# Side-chain preferences of an antibody Fv against an McjB domain protein

The target is the microcin J25-processing protein McjB C-terminal domain-containing protein.

Target sequence: MTTEQVLAHRPSRLGRRLTVLAVVAFARVLAHRSPDLICRVLRRISRGARPATRQEAAAARRDTVANSAFCAGPVGCLPRSIATALLCRQRGAWPDWVAGVRRHPPFGAHAWVEVDGVAVDEPYPDGFHIPMLTVRSPSR

Starting Fv, numbered sequentially along each chain: VH: QVQLVQSGAEVKKPGASVKVSCKAFGYTSTLYSIHWVRQAPGQGLEWVGWIAIGTGYTNYAQKFQGRVTMTRDTSISTAYMELSRLRSDDTAVYYCARADFWKGSPFAMDYWGQGTMVTVSS VL: DIQMTQSPSSVSASVGDRVTIACRASQSIGSYLNWYQQRPGKAPQLLIYAASNLYSGVPSRFSGSGSGTDFTLTINSLQPEDFATYYCQQMYSYPLTFGGGTKLEIK

Predicted complex (target, then binder):
Amino acid sequence: MTTEQVLAHRPSRLGRRLTVLAVVAFARVLAHRSPDLICRVLRRISRGARPATRQEAAAARRDTVANSAFCAGPVGCLPRSIATALLCRQRGAWPDWVAGVRRHPPFGAHAWVEVDGVAVDEPYPDGFHIPMLTVRSPSR
Amino acid sequence: QVQLVQSGAEVKKPGASVKVSCKAFGYTSTLYSIHWVRQAPGQGLEWVGWIAIGTGYTNYAQKFQGRVTMTRDTSISTAYMELSRLRSDDTAVYYCARADFWKGSPFAMDYWGQGTMVTVSS
Amino acid sequence: DIQMTQSPSSVSASVGDRVTIACRASQSIGSYLNWYQQRPGKAPQLLIYAASNLYSGVPSRFSGSGSGTDFTLTINSLQPEDFATYYCQQMYSYPLTFGGGTKLEIK
Repeated sequence: MTTEQVLAHRPSRLGRRLTVLAVVAFARVLAHRSPDLICRVLRRISRGARPATRQEAAAARRDTVANSAFCAGPVGCLPRSIATALLCRQRGAWPDWVAGVRRHPPFGAHAWVEVDGVAVDEPYPDGFHIPMLTVRSPSR
Repeated sequence: QVQLVQSGAEVKKPGASVKVSCKAFGYTSTLYSIHWVRQAPGQGLEWVGWIAIGTGYTNYAQKFQGRVTMTRDTSISTAYMELSRLRSDDTAVYYCARADFWKGSPFAMDYWGQGTMVTVSS
Repeated sequence: DIQMTQSPSSVSASVGDRVTIACRASQSIGSYLNWYQQRPGKAPQLLIYAASNLYSGVPSRFSGSGSGTDFTLTINSLQPEDFATYYCQQMYSYPLTFGGGTKLEIK
């Protein structure tokens, strides 16, 4: 068996999965609330965080989709984006959380995260969605 | 009830600029956009552009690109349209109109201001 | 730009009549079309959105139909307050464009 290096603290990998599952569960509950409530909650949670790096946000997003088929699926963008931001917050960071609408028909809603104004691991070209709402990193 | 109240009529000379304001009143717990639409005397409606209130994103009709700037001040629920290098064919009533992002399309304008007459004459 | 052509440019009708106003897009716009009513000296008001959805508070005598390039607004049993100019508007792509208007006059 070609092993990935198993670190001396294997429980951190299991603990990480349990943390991701808990964060995804919370994100799915919050995603059923109004946009105003979602934004108020996210703004409060983001207080005191530093800006996330692209690598941190990408890792959080990968963890989210790896541990939730719903968040990986076609209607999971809202809870996926929320969980991604919350996982970054657990490491003291916040990416910009963004919700918007397709630029061209069909005008469907979408939610994602950005670092330095660039969407993280979204399958769409720049400008595909018009940003309508954001909870930015609380940097100045 | 949502209501949009615009600034008063303006008379300008060719080459000048005008800035029209549009203040929103009422319950507005959802994200919205403001469109600007003008109507020359006796003519139809012409879209100038729009602004997403939550982010400040703008898109202008190409005809006005370079002459129009749309901004907003969310602390006072007010959107602005500034049109520069005015000429006589800019004489029109300028309307602001709201579209609710969540309830449908940001391009179906459900609440309109009363209009602002801008007259450009030498 | 997507050009919106309304016909007729004006129509004369009596209270109680049924009126149909047509709007044609220069390319397919799906169902991304709105209808507005503008009374003289007033701002436009939304009647129909997304081709066929009656906006809240609009009387049921108004209806919209069509998809693709051809759309109609129908007013059943005209009332005195319905004498106005009607505009279609596409919301498919930038720039948003309106039809030239159809003026509905009392006979």

All structures here are predicted, and every effect on binding is computed from them rather than measured.

## Heavy-chain loops around target M132

The first design combines heavy T55I and F101V. Heavy T55, in CDR-H2, hydrogen-bonds to the backbone of target P131 and rests against P131, M132 and L133, while heavy F101, in CDR-H3, meets target V101 and M132. The pair is computed to be unfavorable and is dropped. No reliable binding pose emerges. Losing the threonine hydroxyl or the aromatic ring could each be responsible.

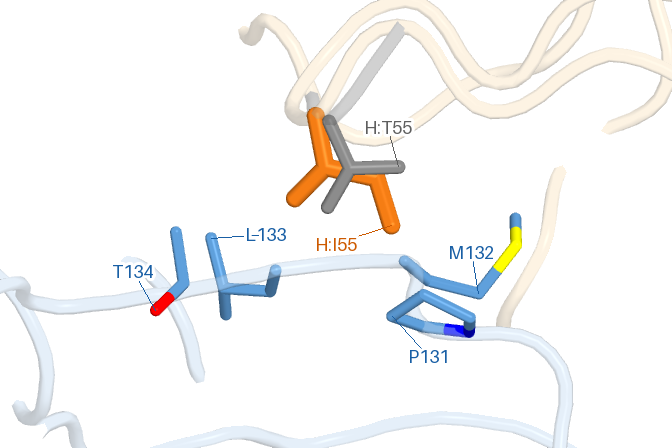
Heavy T55I is overlaid on the parent pose near target P131, M132 and L133, with the old side chain gray, the new one orange and target residues blue. Each close-up shows one of several predicted models, with close polar atoms joined by dashes; the text follows the consensus of the predictions, so the two can differ.

Heavy F101M alone replaces the ring lying against target V101 and M132. The computed effect is unfavorable, and the Fv cannot be placed with confidence. Methionine is also nonpolar, so side-chain shape probably matters here as well as hydrophobicity.

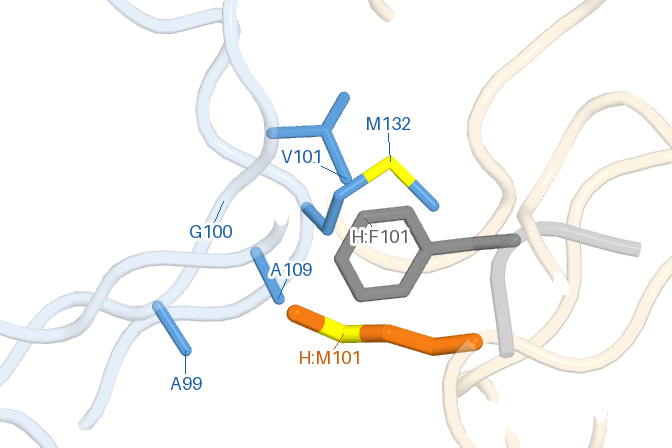
Heavy F101M is shown with target A99, G100, V101, A109 and M132.

Heavy G54P alters a CDR-H2 glycine that only grazes target M132. This edit is computed to be unfavorable. The pose is uncertain, but proline restricts backbone angles and may distort a turn that glycine accommodates.

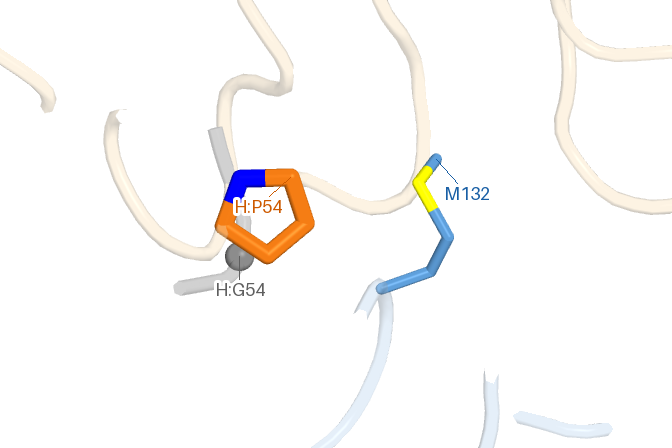
Heavy G54P is shown beside target M132.

## The target P105–F107 loop and the surface near P35

Light Y32, in CDR-L1, lies across target P105, P106 and F107, and the next design edits it with Y32L. The prediction is unfavorable and offers no dependable pose. Aromatic faces stack well on proline rings, an interaction that branched leucine may reproduce poorly.

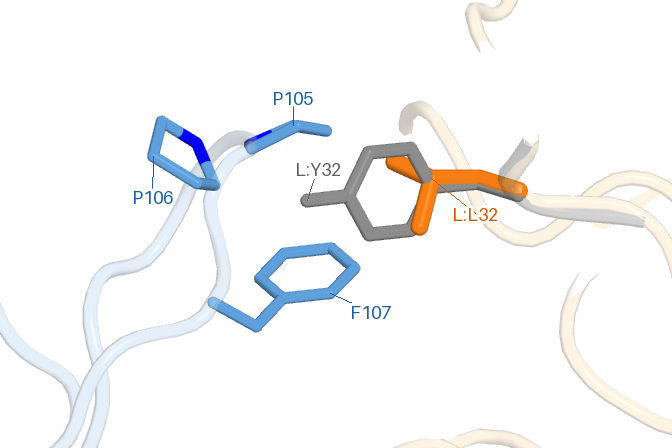
Light Y32L is overlaid on the parent pose beside target P105, P106 and F107.

Heavy W102M and light M91W are made together. The CDR-H3 tryptophan rests on target P35, and the CDR-L3 methionine just reaches target F107. The combination is computed to be unfavorable. Its placement is unresolved, and this design alone cannot apportion the loss between the edits.

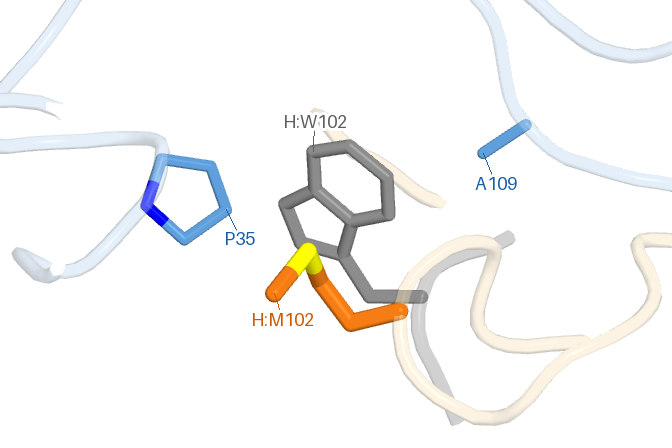
Heavy W102M is shown with target P35 and A109.

Heavy W102L, by itself, exchanges the indole on target P35 for a smaller aliphatic group. The computed result is unfavorable, again without a trustworthy pose. Both replacements for the tryptophan are consistent with a need for a broad aromatic surface.

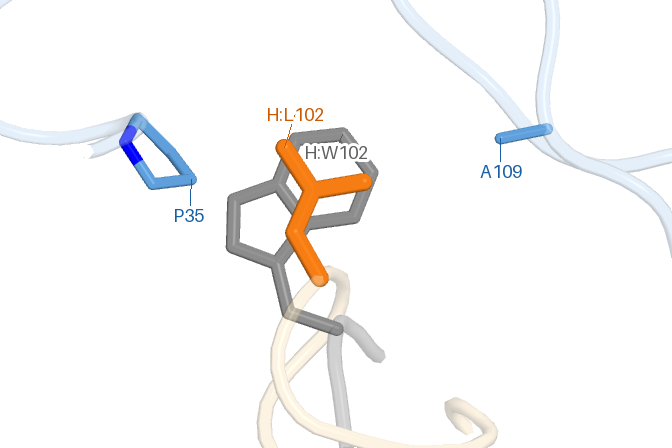
Heavy W102L is shown with target P35 and A109.

Light M91W, now isolated, enlarges the residue at the edge of target F107. It is computed to be unfavorable, so the starting Fv remains the parent sequence. New contacts cannot be assigned reliably, although tryptophan may simply be too bulky for this position.

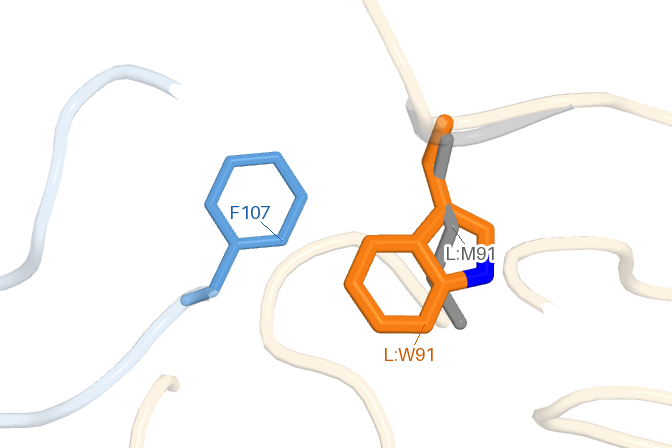
Light M91W is overlaid on the parent pose next to target F107.

## CDR-H3 and the neighboring light-chain loops

Heavy K103F replaces a CDR-H3 lysine that has no persistent contact with the target. The edit is computed to be favorable and enters the parent sequence. The phenylalanine also lacks a consistent partner in this model, so direct contacts do not explain the gain.

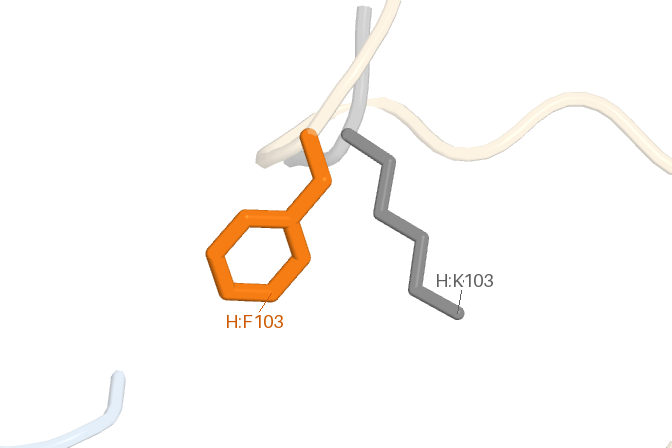
Heavy K103F is shown with no target residue near enough to draw.

The next design pairs heavy F107I with light M91Q. In the current parent, both original residues press against target F107. Together the edits are computed to be strongly favorable, and both are carried forward. Heavy I107 keeps the contact, light Q91 only brushes target P105, P106 and F107, and the Fv shifts position. Heavy W50 moves from target M132 to target F107, heavy Y57 packs against target R103, and heavy W102 reaches target A99. Heavy T55 gives up both its hydrogen bond and its packing with target P131. Less crowding around target F107 may allow a better overall fit, but neither edit can be credited alone.

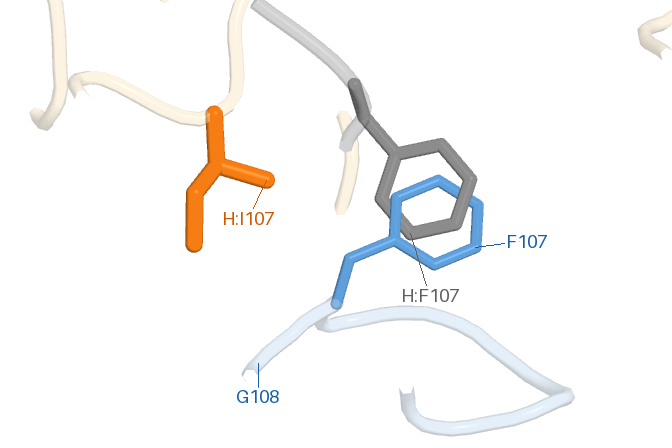
Heavy F107I is shown near target F107 and G108, with the previous binder overlaid on the new pose.

Light Y32H and Y94F are then combined. Light Y32 now rests on target P106, while light Y94, in CDR-L3, hydrogen-bonds to the backbone of target R103 and contacts R103, H104, P105 and F107. The computed effect is strongly unfavorable, and the parent sequence stands. Light H32 still meets target P106, but light F94 retains only target F107, and heavy W102 loses target L78, A99 and L133. The missing Y94 hydroxyl is a plausible cause, though the histidine may contribute.

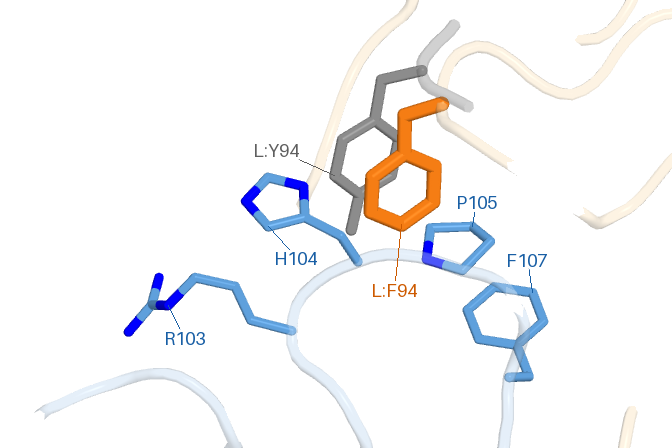
Light Y94F is shown with target R103, H104, P105 and F107.

## The heavy chain along the target strands

Heavy L31P changes a CDR-H1 leucine that touches target P35, M132 and L133. Computed to be favorable, it joins the parent sequence. Proline keeps only target L133, yet heavy T55 regains its packing on target P131, and heavy F101 adds target A99 and L133. A smaller, more rigid residue may let the adjacent loops settle against the strands.

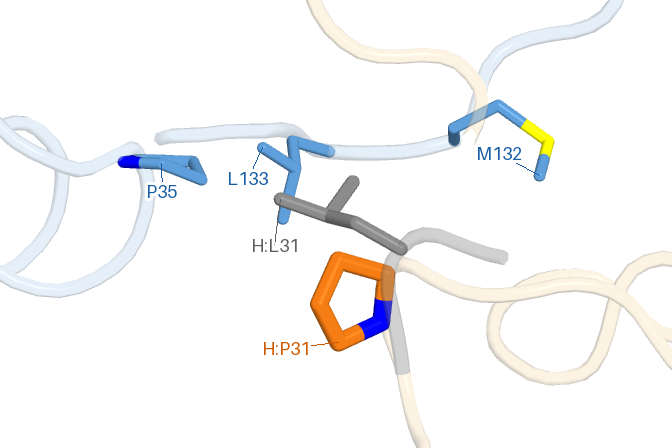
Heavy L31P is shown with target P35, M132 and L133.

Heavy A52L and F101L enlarge one side chain and shrink another. Heavy A52, in CDR-H2, touches target M132, and heavy F101 spans target A99, G100, V101, M132 and L133. The design is computed to be roughly neutral and is not adopted. Heavy L52 reaches target V101, I130 and M132, whereas heavy L101 keeps only target V101. Nearby, heavy P31 trades target L133 for M132, heavy T30 gains target P35, and heavy T55 and W102 lose target P131 and I38, respectively. Added bulk at position 52 may compensate for the missing ring on the same hydrophobic patch.

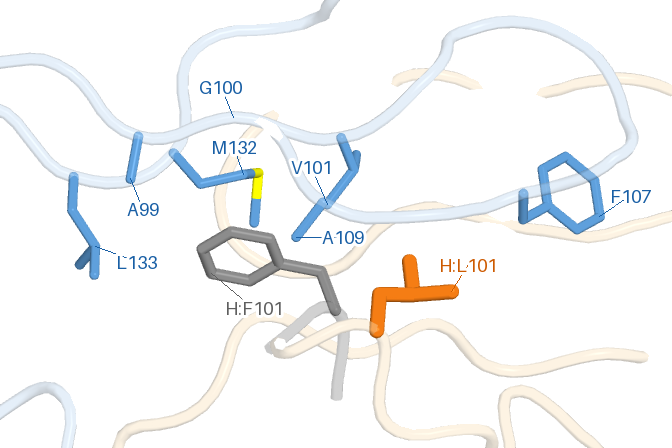
Heavy F101L is shown with target residues including A99, G100, V101, M132 and L133.

## CDR-L3 against the target R103–F107 loop

Light Y92V and L96V shorten two CDR-L3 side chains. The tyrosine lies on target P106, and the leucine makes glancing contact with target P105 and F107. This pair is computed to be strongly unfavorable and is discarded. Light V92 only skims target P105, and light V96 has no stable partner. Light Q91 and heavy W50 lose target F107 and heavy Y57 loses target R103, while heavy-chain contacts appear at target P35, D36 and M132. The two valines probably leave the target loop less well supported, although their separate effects are unknown.

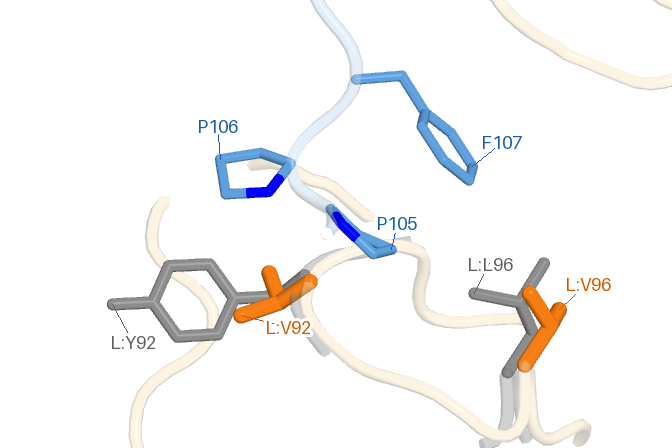
Light Y92V and L96V are shown with target P105, P106 and F107.

Light Y94F alone removes the hydroxyl from a tyrosine that hydrogen-bonds to the target R103 backbone and lies against H104, P105 and F107. The edit is computed to be unfavorable and is not kept. Light F94 contacts only target F107, which heavy W50 and I107 both lose, and heavy F103 parts from target A111. Heavy-chain contacts again appear at target P35, D36 and M132. Since only the hydroxyl differs, its hydrogen bond likely helps align the Fv with this loop. The larger loss alongside light Y32H may reflect either that edit or the different parent sequence.

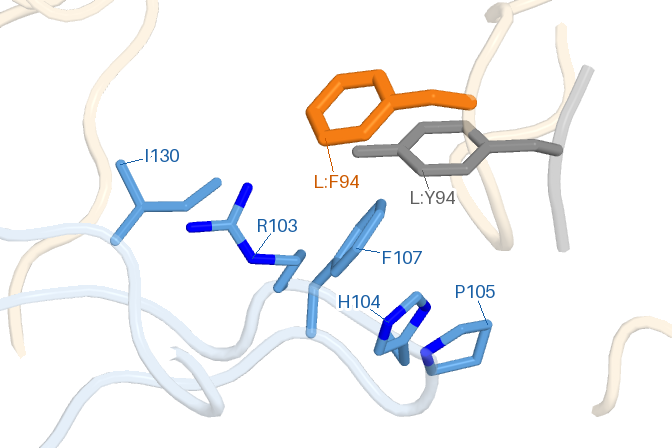
Light Y94F is shown with target R103, H104, P105, F107 and I130.

## The interface as a whole

The best design carries heavy L31P, K103F and F107I with light M91Q. It is computed to be far more favorable than the starting Fv, and its interface is predicted with confidence.

Final sequence: VH: QVQLVQSGAEVKKPGASVKVSCKAFGYTSTPYSIHWVRQAPGQGLEWVGWIAIGTGYTNYAQKFQGRVTMTRDTSISTAYMELSRLRSDDTAVYYCARADFWFGSPIAMDYWGQGTMVTVSS VL: DIQMTQSPSSVSASVGDRVTIACRASQSIGSYLNWYQQRPGKAPQLLIYAASNLYSGVPSRFSGSGSGTDFTLTINSLQPEDFATYYCQQQYSYPLTFGGGTKLEIK

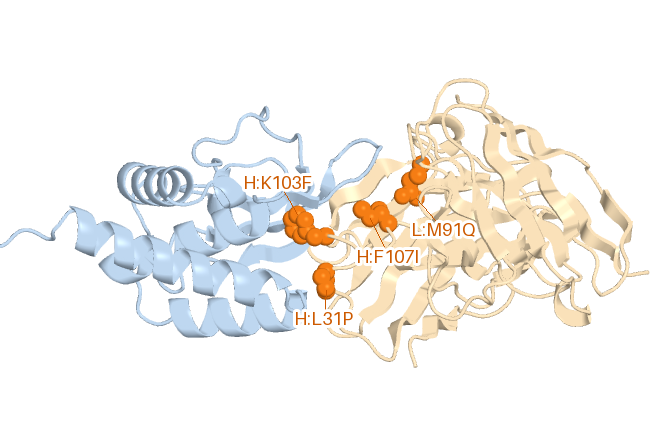
The final complex is shown with the target pale blue, the binder pale orange and the side chains that differ from the start as orange spheres.

The predictions favor a largely hydrophobic interface built around an aromatic CDR-H3. Heavy F101 covers the target strands at A99–V101, M132 and L133, and heavy W102 bridges target P35, I38, L78, A99 and L133. Heavy F103, without a partner when introduced, now meets target C77, L78 and A109–A111. Compact heavy P31, A52 and T55 line target P131–L133, with heavy W50 and Y57 against target I130.

At the target R103–F107 loop, the models prefer tyrosines at light 32 and 92 against P106, and a tyrosine at light 94 for its hydrogen bond to the R103 backbone. Around target F107, they favor the medium-sized pair of heavy I107 and light Q91.

The predictions argue against proline at heavy 54, tryptophan at light 91, removal of the light Y94 hydroxyl, and shortening light Y92 and L96 together. They also disfavor the aliphatic replacements tried at light Y32, heavy W102 and heavy F101, except that F101L is tolerated, without gain, alongside heavy A52L.